Designing a minibinder against proteasome assembly chaperone 3

The surface this binder covers is a face of β-sheet and its bordering loops on proteasome assembly chaperone 3 from lampreys (Petromyzontidae). Leucine and phenylalanine side chains lie across the strands, while the loops carry charged aspartates and arginines.

The target sequence, which may be one domain of the protein, is: SPVHSMASEDAVRSRQASAVVGGVHTDAFCCAFADRVLVLVTQRPRLGLLVSLAAVDGPPGSSESPAPQGSQGIPPTCDSRVLLGKDEPMSHVCAWNVAGHVSREAGGRPVLLALSLSGDVTPELVRALRAMVDTCRVW

The starting binder, 87 residues long, is: NKEEKIMSEKIEELIEALVNLLEFIFKKFKKEFDEDVIKLIEVIKSSIKSDIEGIKKKSKDESVKKLALIASTIVDIVAEKLKKKNQ

Structure prediction before any mutation:
């Protein structure tokens, strides 16, 4: 496959998808801006949690890789803040995981994530949400 | 000339992304279009306008600058309509 498929890979600014995740109809929308990547993942007709994740100033790991640190399980050097919604520990962990994944894939770009889930957070749900967000890749 | 064409295409892509995003937001949140959704729209508006302004500042072509002004105006109008509808 060609590098980033085409010379105008920035031409696609947004993508969206729908699927059943954890038995619940789920919608995802991703949009790239110059200053951040916006990701919306919704299972309910309300906003839920809005989280801003930004990289902390410092040298990137090995500097050639968008997968910083290279160590399994070590989160990237970043700052996560809840802008809106309840800061419930499990919801924040899910949001941090999904937003961190997107940020790493996007070369460390900041991410604004809107996450609206209908049920409990499980590792299986987090993996499924990441997979769904990957189908909406705009980075 | 190629640089200016690329800048025009980026502005058009931003408008398309705005349209797609607003359709998504309206479809998903129309039943509970509350203050939190309005705040999200304001953050999005700010990001889009920042991108447009960056392109405008880099461009030396009056056609690109005019397109950027039109796009920024459209973003303002749409955001205001959504906030007003939810009043």

The binder has three helices and meets the target with the first two and the loop between them. All structures here are computed, and each effect on binding is a judgement drawn from how a structure prediction model rates the interface, not a measurement. Every design mutates the best design so far and is compared with it. Mutations are always in the binder, and both chains have a Phe29, a Phe33 and a Leu40, so watch which chain is meant.

1. Ile77Glu, in helix 3, lowers predicted affinity. Ile77 has no steady contact with the target, and with glutamate in its place the model cannot position the binder confidently. No lost contact explains this. One possibility is that the isoleucine helps hold the helices together, a job for which a charged side chain is poorly suited. The starting design is kept.

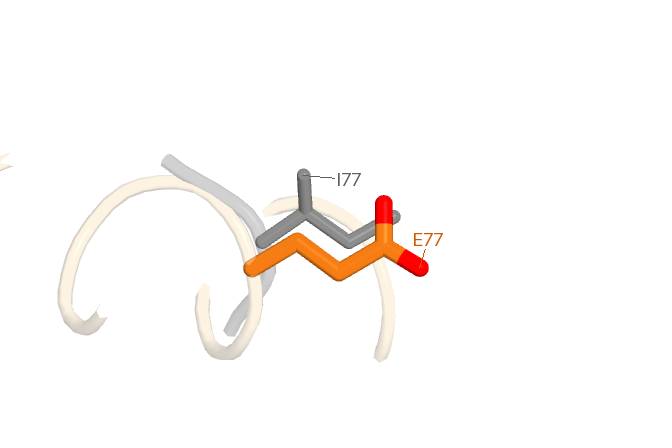
Ile77Glu, with no target residue near enough to draw; close-ups show the old side chain in gray, the new one in orange and target residues in blue. The close-ups each come from a single predicted structure, whose polar contacts are dashed; the discussion ignores those that don't recur across predictions.

2. Glu32Tyr, in the loop after helix 1, is predicted to boost binding. The glutamate forms a salt bridge with target Arg46, whereas the tyrosine packs against both Arg46 and Pro45. An aromatic ring can lie flat on a proline ring or along an arginine side chain, and this probably offers more than a charge pair exposed to water. Tyr32 is carried forward.

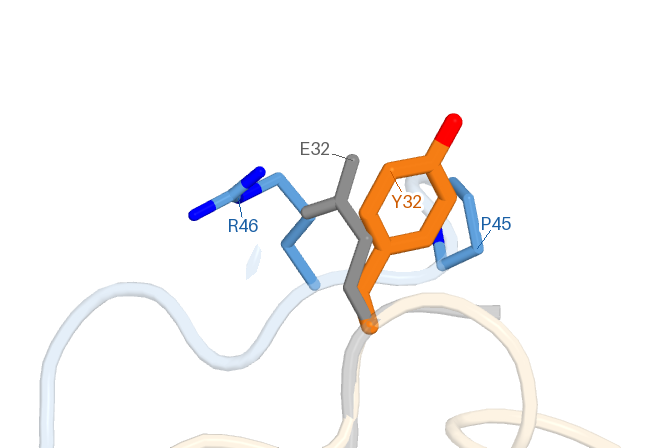
Glu32Tyr beside target Pro45 and Arg46.

3. With Tyr32Gly, predicted affinity falls sharply. Glycine has no side chain to cover target Pro45 and Arg46, and those contacts vanish. Nearby, binder Phe29 leaves target Thr42, while binder Lys28 gains a hydrogen bond to it. The loss of the ring is the likely cause, perhaps compounded by a more flexible loop. Tyr32 stays.

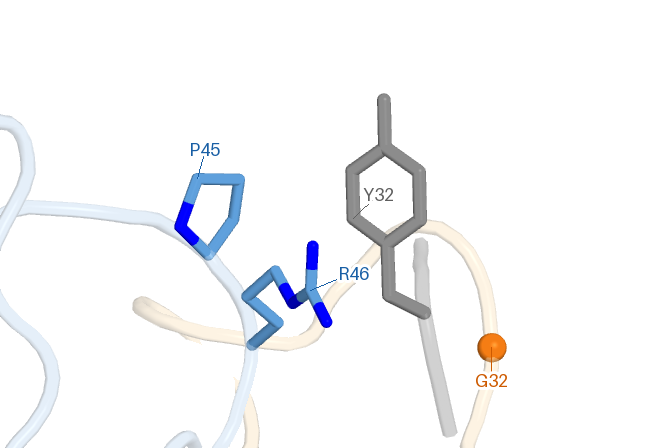
Tyr32Gly with target Pro45 and Arg46.

4. Asp51Thr and Ala79Val together make the modelled interaction stronger. Asp51, in helix 2, sits close to the like charge of target Asp35. Threonine removes that repulsion and keeps the packing and backbone hydrogen bond with target Ala34, though not the contact with target Phe33. Binder Ser47 also gains a hydrogen bond to Asp35. Position 79, in helix 3, is off the interface before and after. Charge relief is a plausible explanation, but neither mutation is tested alone. Both are carried forward.

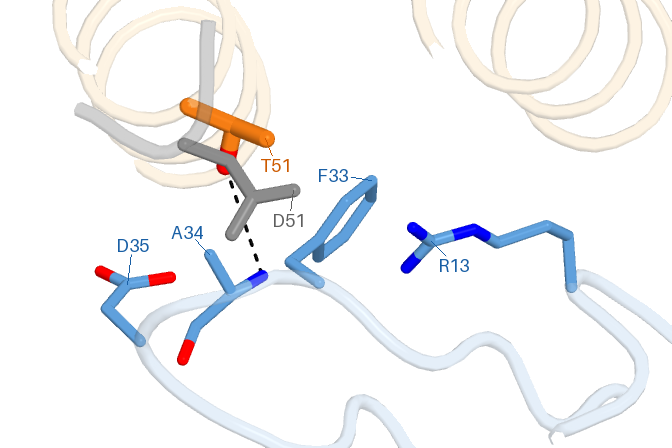
Asp51Thr among target Arg13, Phe33, Ala34 and Asp35.

5. Val43Leu, in helix 2, gives a higher predicted affinity. Both side chains pack against target Leu112, so the gain involves no new partner. Leucine is longer and may fill this hydrophobic spot more fully, and it also tends to favor a helix more than valine does. This becomes the best design so far.

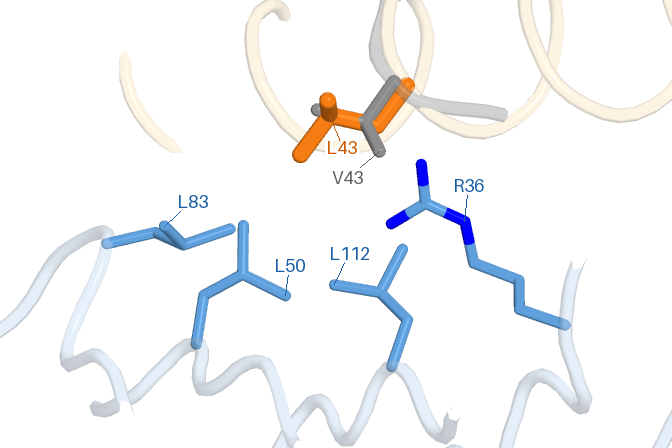
Val43Leu near target Arg36, Leu50, Leu83 and Leu112.

6. Leu40Tyr, also in helix 2, makes the modelled interaction much weaker. The leucine rests on target Leu47 and Ala114. Tyrosine keeps these and also reaches target Leu38, Leu40 and Leu50, but binder Leu21 and Ile25 lose target Leu40, and binder Lys28 loses target Gln43. The bulky, polar-tipped ring seems to crowd helix 1 off the sheet: one residue can add contacts at its neighbors' expense. The leucine is retained.

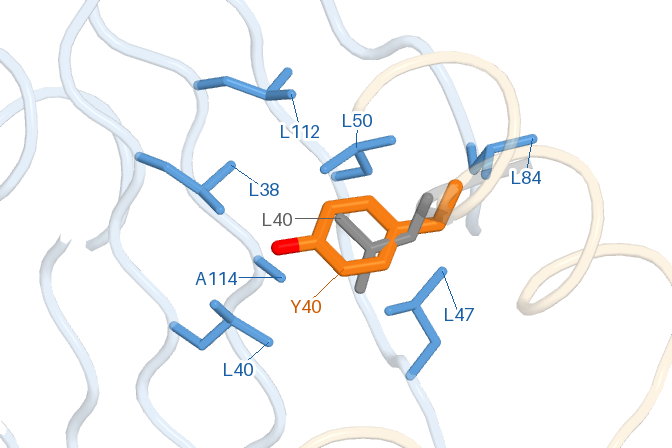
Leu40Tyr amid target Leu38, Leu40, Leu47, Leu50 and Ala114.

7. Phe24Val, in helix 1, is far inferior by the score. The phenylalanine spreads over target Asp27, Ala28, Phe29 and Leu40, while valine makes no lasting contact at all. Binder Asn20, Leu21 and Ile25 lose packing too, and new contacts from binder Phe29 and Val37 do not compensate. The ring appears to anchor this stretch of helix, so Phe24 stays.

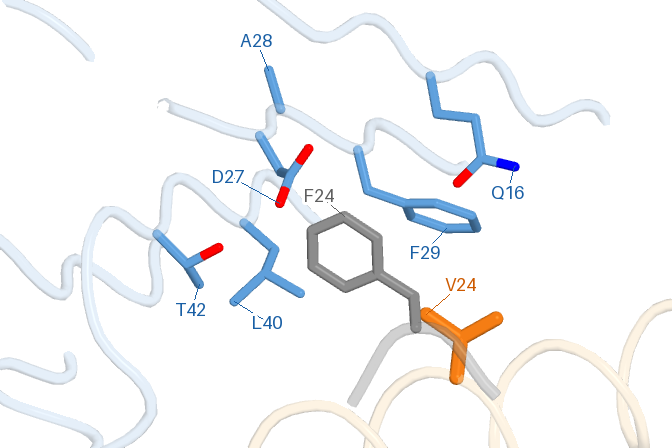
Phe24Val facing target Asp27, Ala28, Phe29 and Leu40.

8. Leu14Val, Lys28Tyr and Lys58Arg together are predicted to diminish binding. In helix 1, position 14 trades target Phe33 for Val12. Tyr28 replaces the lysine's salt bridge to target Asp27 with a hydrogen bond, keeping Thr42 but losing Gln43 and Arg44. In helix 2, Arg58 gains salt bridges to target Glu9 and Asp10, while binder Asp34 loses its bridge to target Arg46. The new charge pairs apparently fail to repay the losses, though no single mutation can be blamed. None is kept.

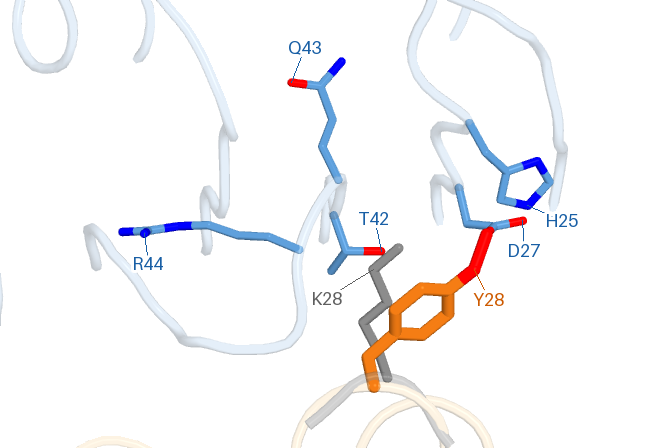
Lys28Tyr with target Asp27, Thr42, Gln43 and Arg44.

9. Under Phe24Tyr, Tyr32His and Asp34Leu, predicted affinity falls steeply. Tyr24 keeps the phenylalanine's packing and adds hydrogen bonds to target Thr42 and the backbone of Asp27, although binder Leu21 and Ile25 come off target Leu40. In the loop, His32 no longer covers target Pro45 and Arg46, and Leu34 cannot form the salt bridge to Arg46. Binder Phe33 picks up that arginine, yet the weakened loop probably contributes to the drop, as design 3 would suggest. The set is dropped.

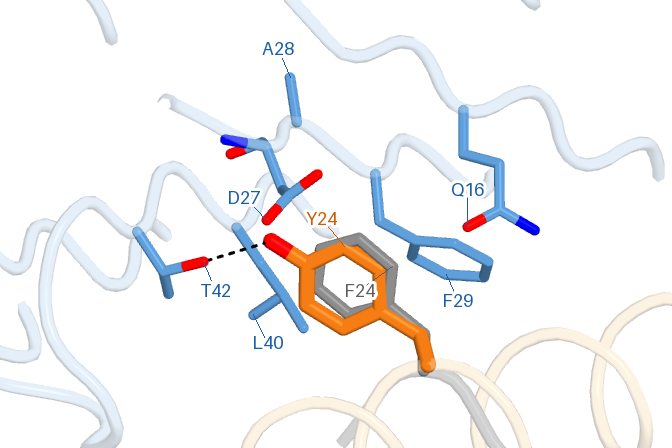
Phe24Tyr near target Asp27, Ala28, Phe29, Leu40 and Thr42.

10. Glu13Lys with Phe24Tyr is inferior by the score. Position 13, in helix 1, has no steady target contact with either charge. This time Tyr24 leaves target Asp27 and Ala28 for Gln16, while staying on target Phe29 and Leu40. Binder Leu14, Asn20 and Leu21 lose packing, and Ala17, Lys28 and Lys31 gain some. The added hydroxyl may be hard to accommodate without shifting the helix, although the lysine could also matter. Neither is kept.

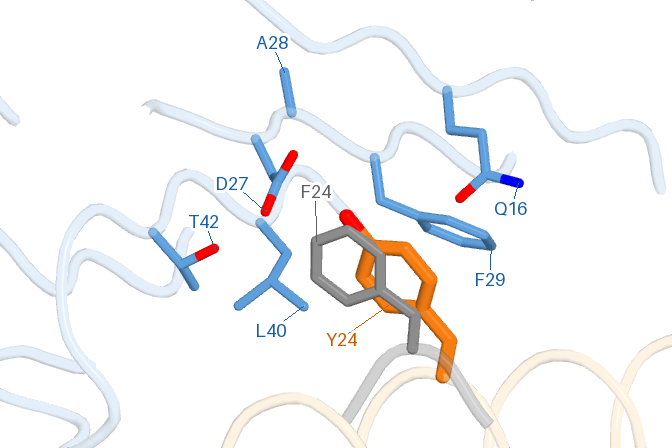
Phe24Tyr with target Gln16, Asp27, Ala28, Phe29 and Leu40.

11. With Glu13Met, Leu21Val and Lys45Arg, predicted affinity rises. Met13 packs on target Ala11, where the glutamate had no stable contact. Val21, also in helix 1, keeps target Phe29 but gives up target Leu38 and Leu40, and position 45 in helix 2 remains off the interface. The methionine may extend the hydrophobic contact, or the smaller valine may let the helix settle, but these possibilities are not separated. All three are carried forward.

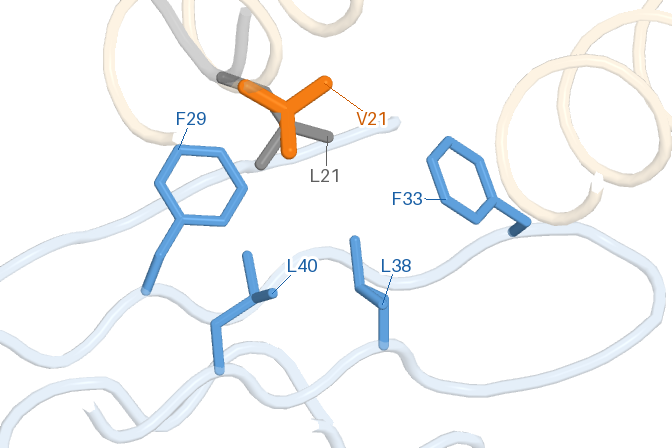
Leu21Val opposite target Phe29, Phe33, Leu38 and Leu40.

12. Phe24Tyr with Val37Ile gives a much lower predicted affinity. Ile37, in helix 2, packs on target Leu47, which the valine only grazes. Tyr24 again turns toward target Gln16, losing Asp27, Ala28 and Thr42. Binder Asn20 and Lys28 lose packing, though Val21 and Phe29 gain some and Lys28 hydrogen-bonds to Thr42. Tyr24 has now scored worse with three different sets of companions, which casts suspicion on it without isolating it. Both mutations are discarded.

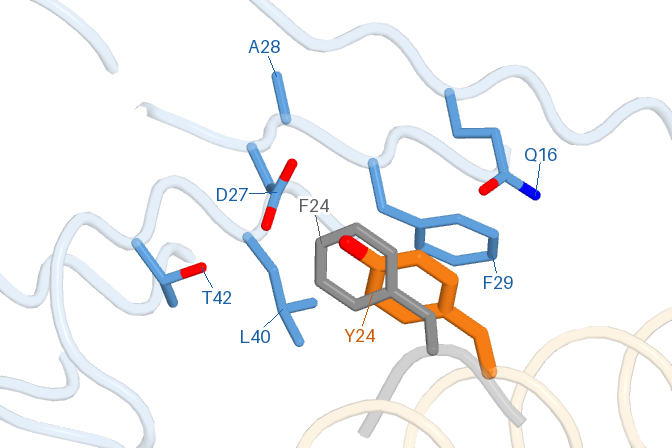
Phe24Tyr beside target Gln16, Asp27, Ala28 and Thr42.

13. Phe29Tyr and Ile44Leu are predicted to diminish binding greatly. At the end of helix 1, Tyr29 keeps the packing on target Thr42, Pro45, Arg46 and Leu47 and adds a hydrogen bond to Thr42, but loses Ser116. In helix 2, Leu44 touches target Phe33 as well as Leu38, while binder Leu14 loses that phenylalanine. These modest changes hardly explain so large a drop. Either mutation may disturb a snug fit, and neither is kept.

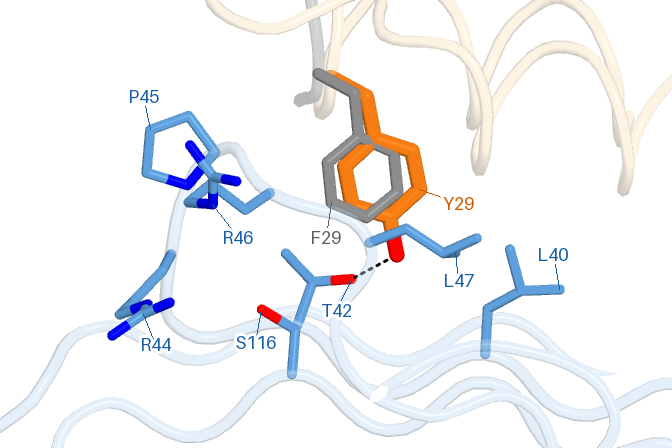
Phe29Tyr among target Thr42, Pro45, Arg46, Leu47 and Ser116.

14. Glu16Arg, in helix 1, leaves predicted affinity essentially unchanged. Neither side chain holds on to the target, which is probably why reversing the charge matters so little. Binder Lys28 shifts its packing from target Thr42, Gln43 and Arg44 to Asp27, hinting that those contacts are dispensable. The best design so far stands.

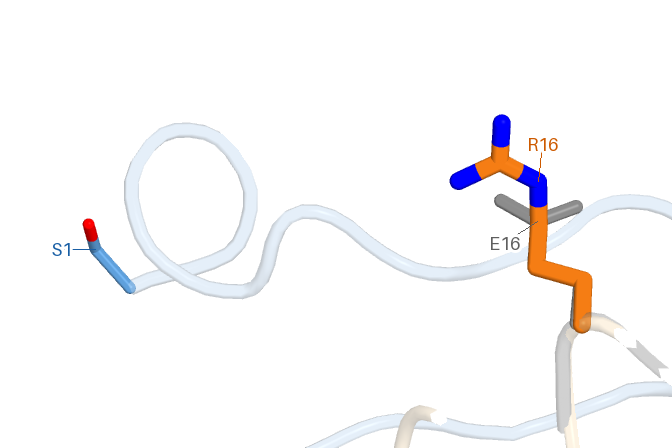
Glu16Arg with target Ser1.

15. Glu9Lys, Lys28Arg and Asp34Asn together score about level with the best design so far. Position 9, in helix 1, stays clear of the target. Arg28 preserves the salt bridge to target Asp27, while Asn34 gives up the bridge to target Arg46 and merely brushes it. Binder Met13, Phe24 and Lys31 gain packing. Either positive side chain seems to serve at 28, and the bridge from 34 looks expendable, unless opposing effects cancel. The mutations are not adopted.

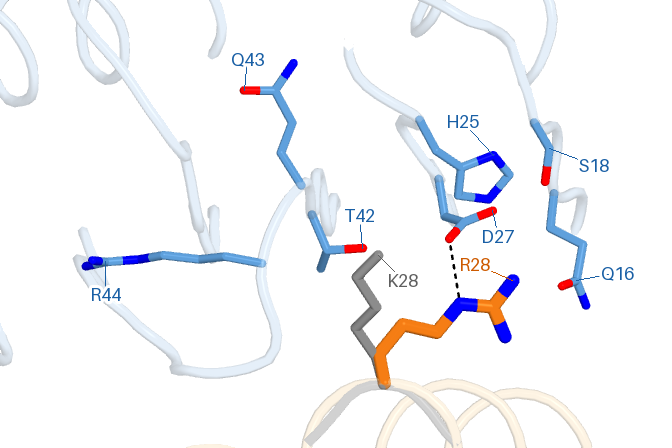
Lys28Arg near target Asp27, Thr42, Gln43 and Arg44.

16. With Lys10Arg, Leu14Phe and Ser47Asp, the modelled interaction gets weaker. In helix 1, Arg10 loses the lysine's salt bridge to target Asp10, and Phe14 keeps target Phe33 but loses Val12. In helix 2, Ser47 packs on target Phe33 and hydrogen-bonds to Asp35 and Arg36, whereas Asp47 retains only Arg36, now through a salt bridge. A negative charge near Asp35 may bring back the repulsion removed in design 4, but the other mutations could share the cost. All are discarded.

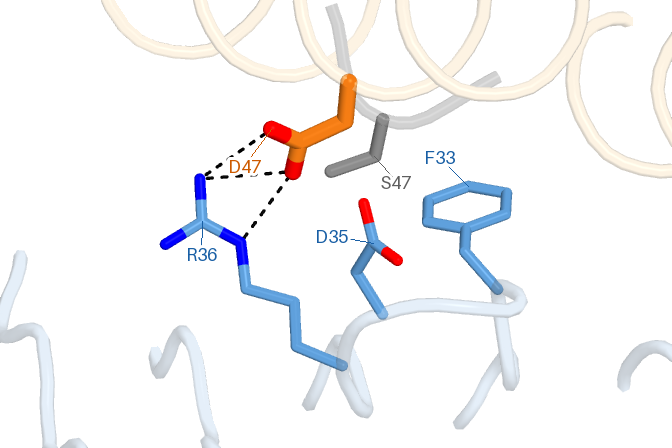
Ser47Asp with target Phe33, Asp35 and Arg36.

17. Glu9Gln makes no appreciable difference to predicted affinity. Neither residue contacts the target steadily, so removing this charge from helix 1 would be expected to do little. Binder Leu40 loses its contact with target Leu50 at no evident cost. The mutation is not adopted.

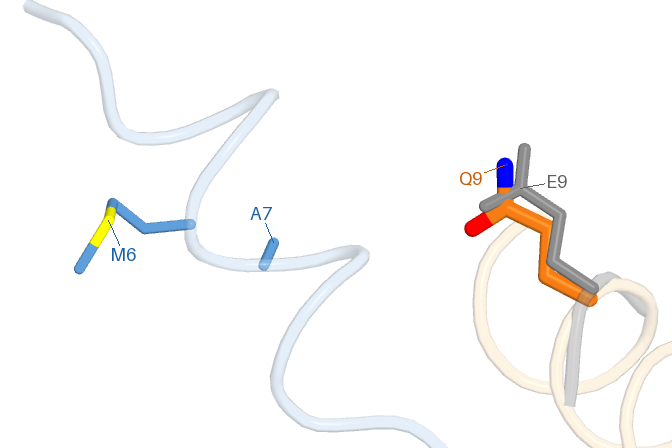
Glu9Gln near target Met6 and Ala7.

The best design overall is design 11, which carries Glu13Met, Leu21Val, Glu32Tyr, Val43Leu, Lys45Arg, Asp51Thr and Ala79Val. It is far superior to the starting design by the score, and its interface is predicted with confidence.

Its sequence is: NKEEKIMSEKIEMLIEALVNVLEFIFKKFKKYFDEDVIKLIELIRSSIKSTIEGIKKKSKDESVKKLALIASTIVDIVVEKLKKKNQ

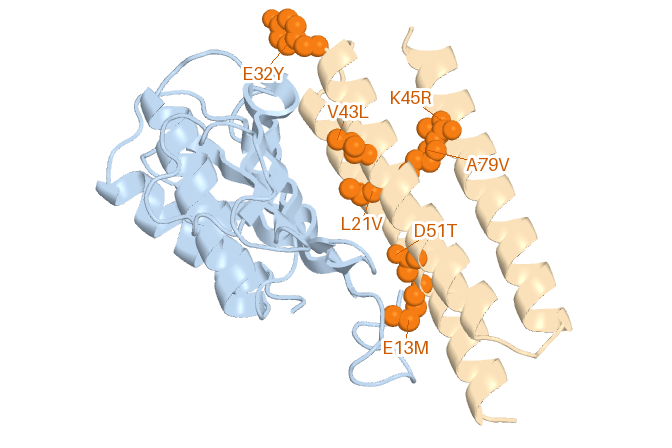
The whole final complex, with the target in pale blue, the binder in pale orange and the side chains that differ from the start as orange spheres.

What does this target want from a binder? Over the sheet, the predictions favor hydrophobic side chains of well-matched size: binder Phe24 on target Phe29 and Leu40, binder Leu40 on target Leu47 and Ala114, and binder Leu43 on target Leu112. Binder Leu14, Ile44 and Ile48 complete the cover around target Phe33 and Leu38. At the target's Pro45 and Arg46, they favor aromatic rings, supplied by binder Phe29 and Tyr32.

Around the rim, the best-scoring pattern has positive residues at binder positions 10 and 28, facing target Asp10 and Asp27, and small, uncharged hydrogen-bonding residues at 47 and 51, near target Asp35. Binder positions 9 and 16 appear tolerant of changes in charge.

The predictions disfavor valine at binder position 24, glycine at 32, tyrosine at 40 and glutamate at 77, even though that last position lies off the interface. With less certainty, since these are only seen in combinations, they also disfavor tyrosine at 24 or 29 and negative charge next to target Asp35.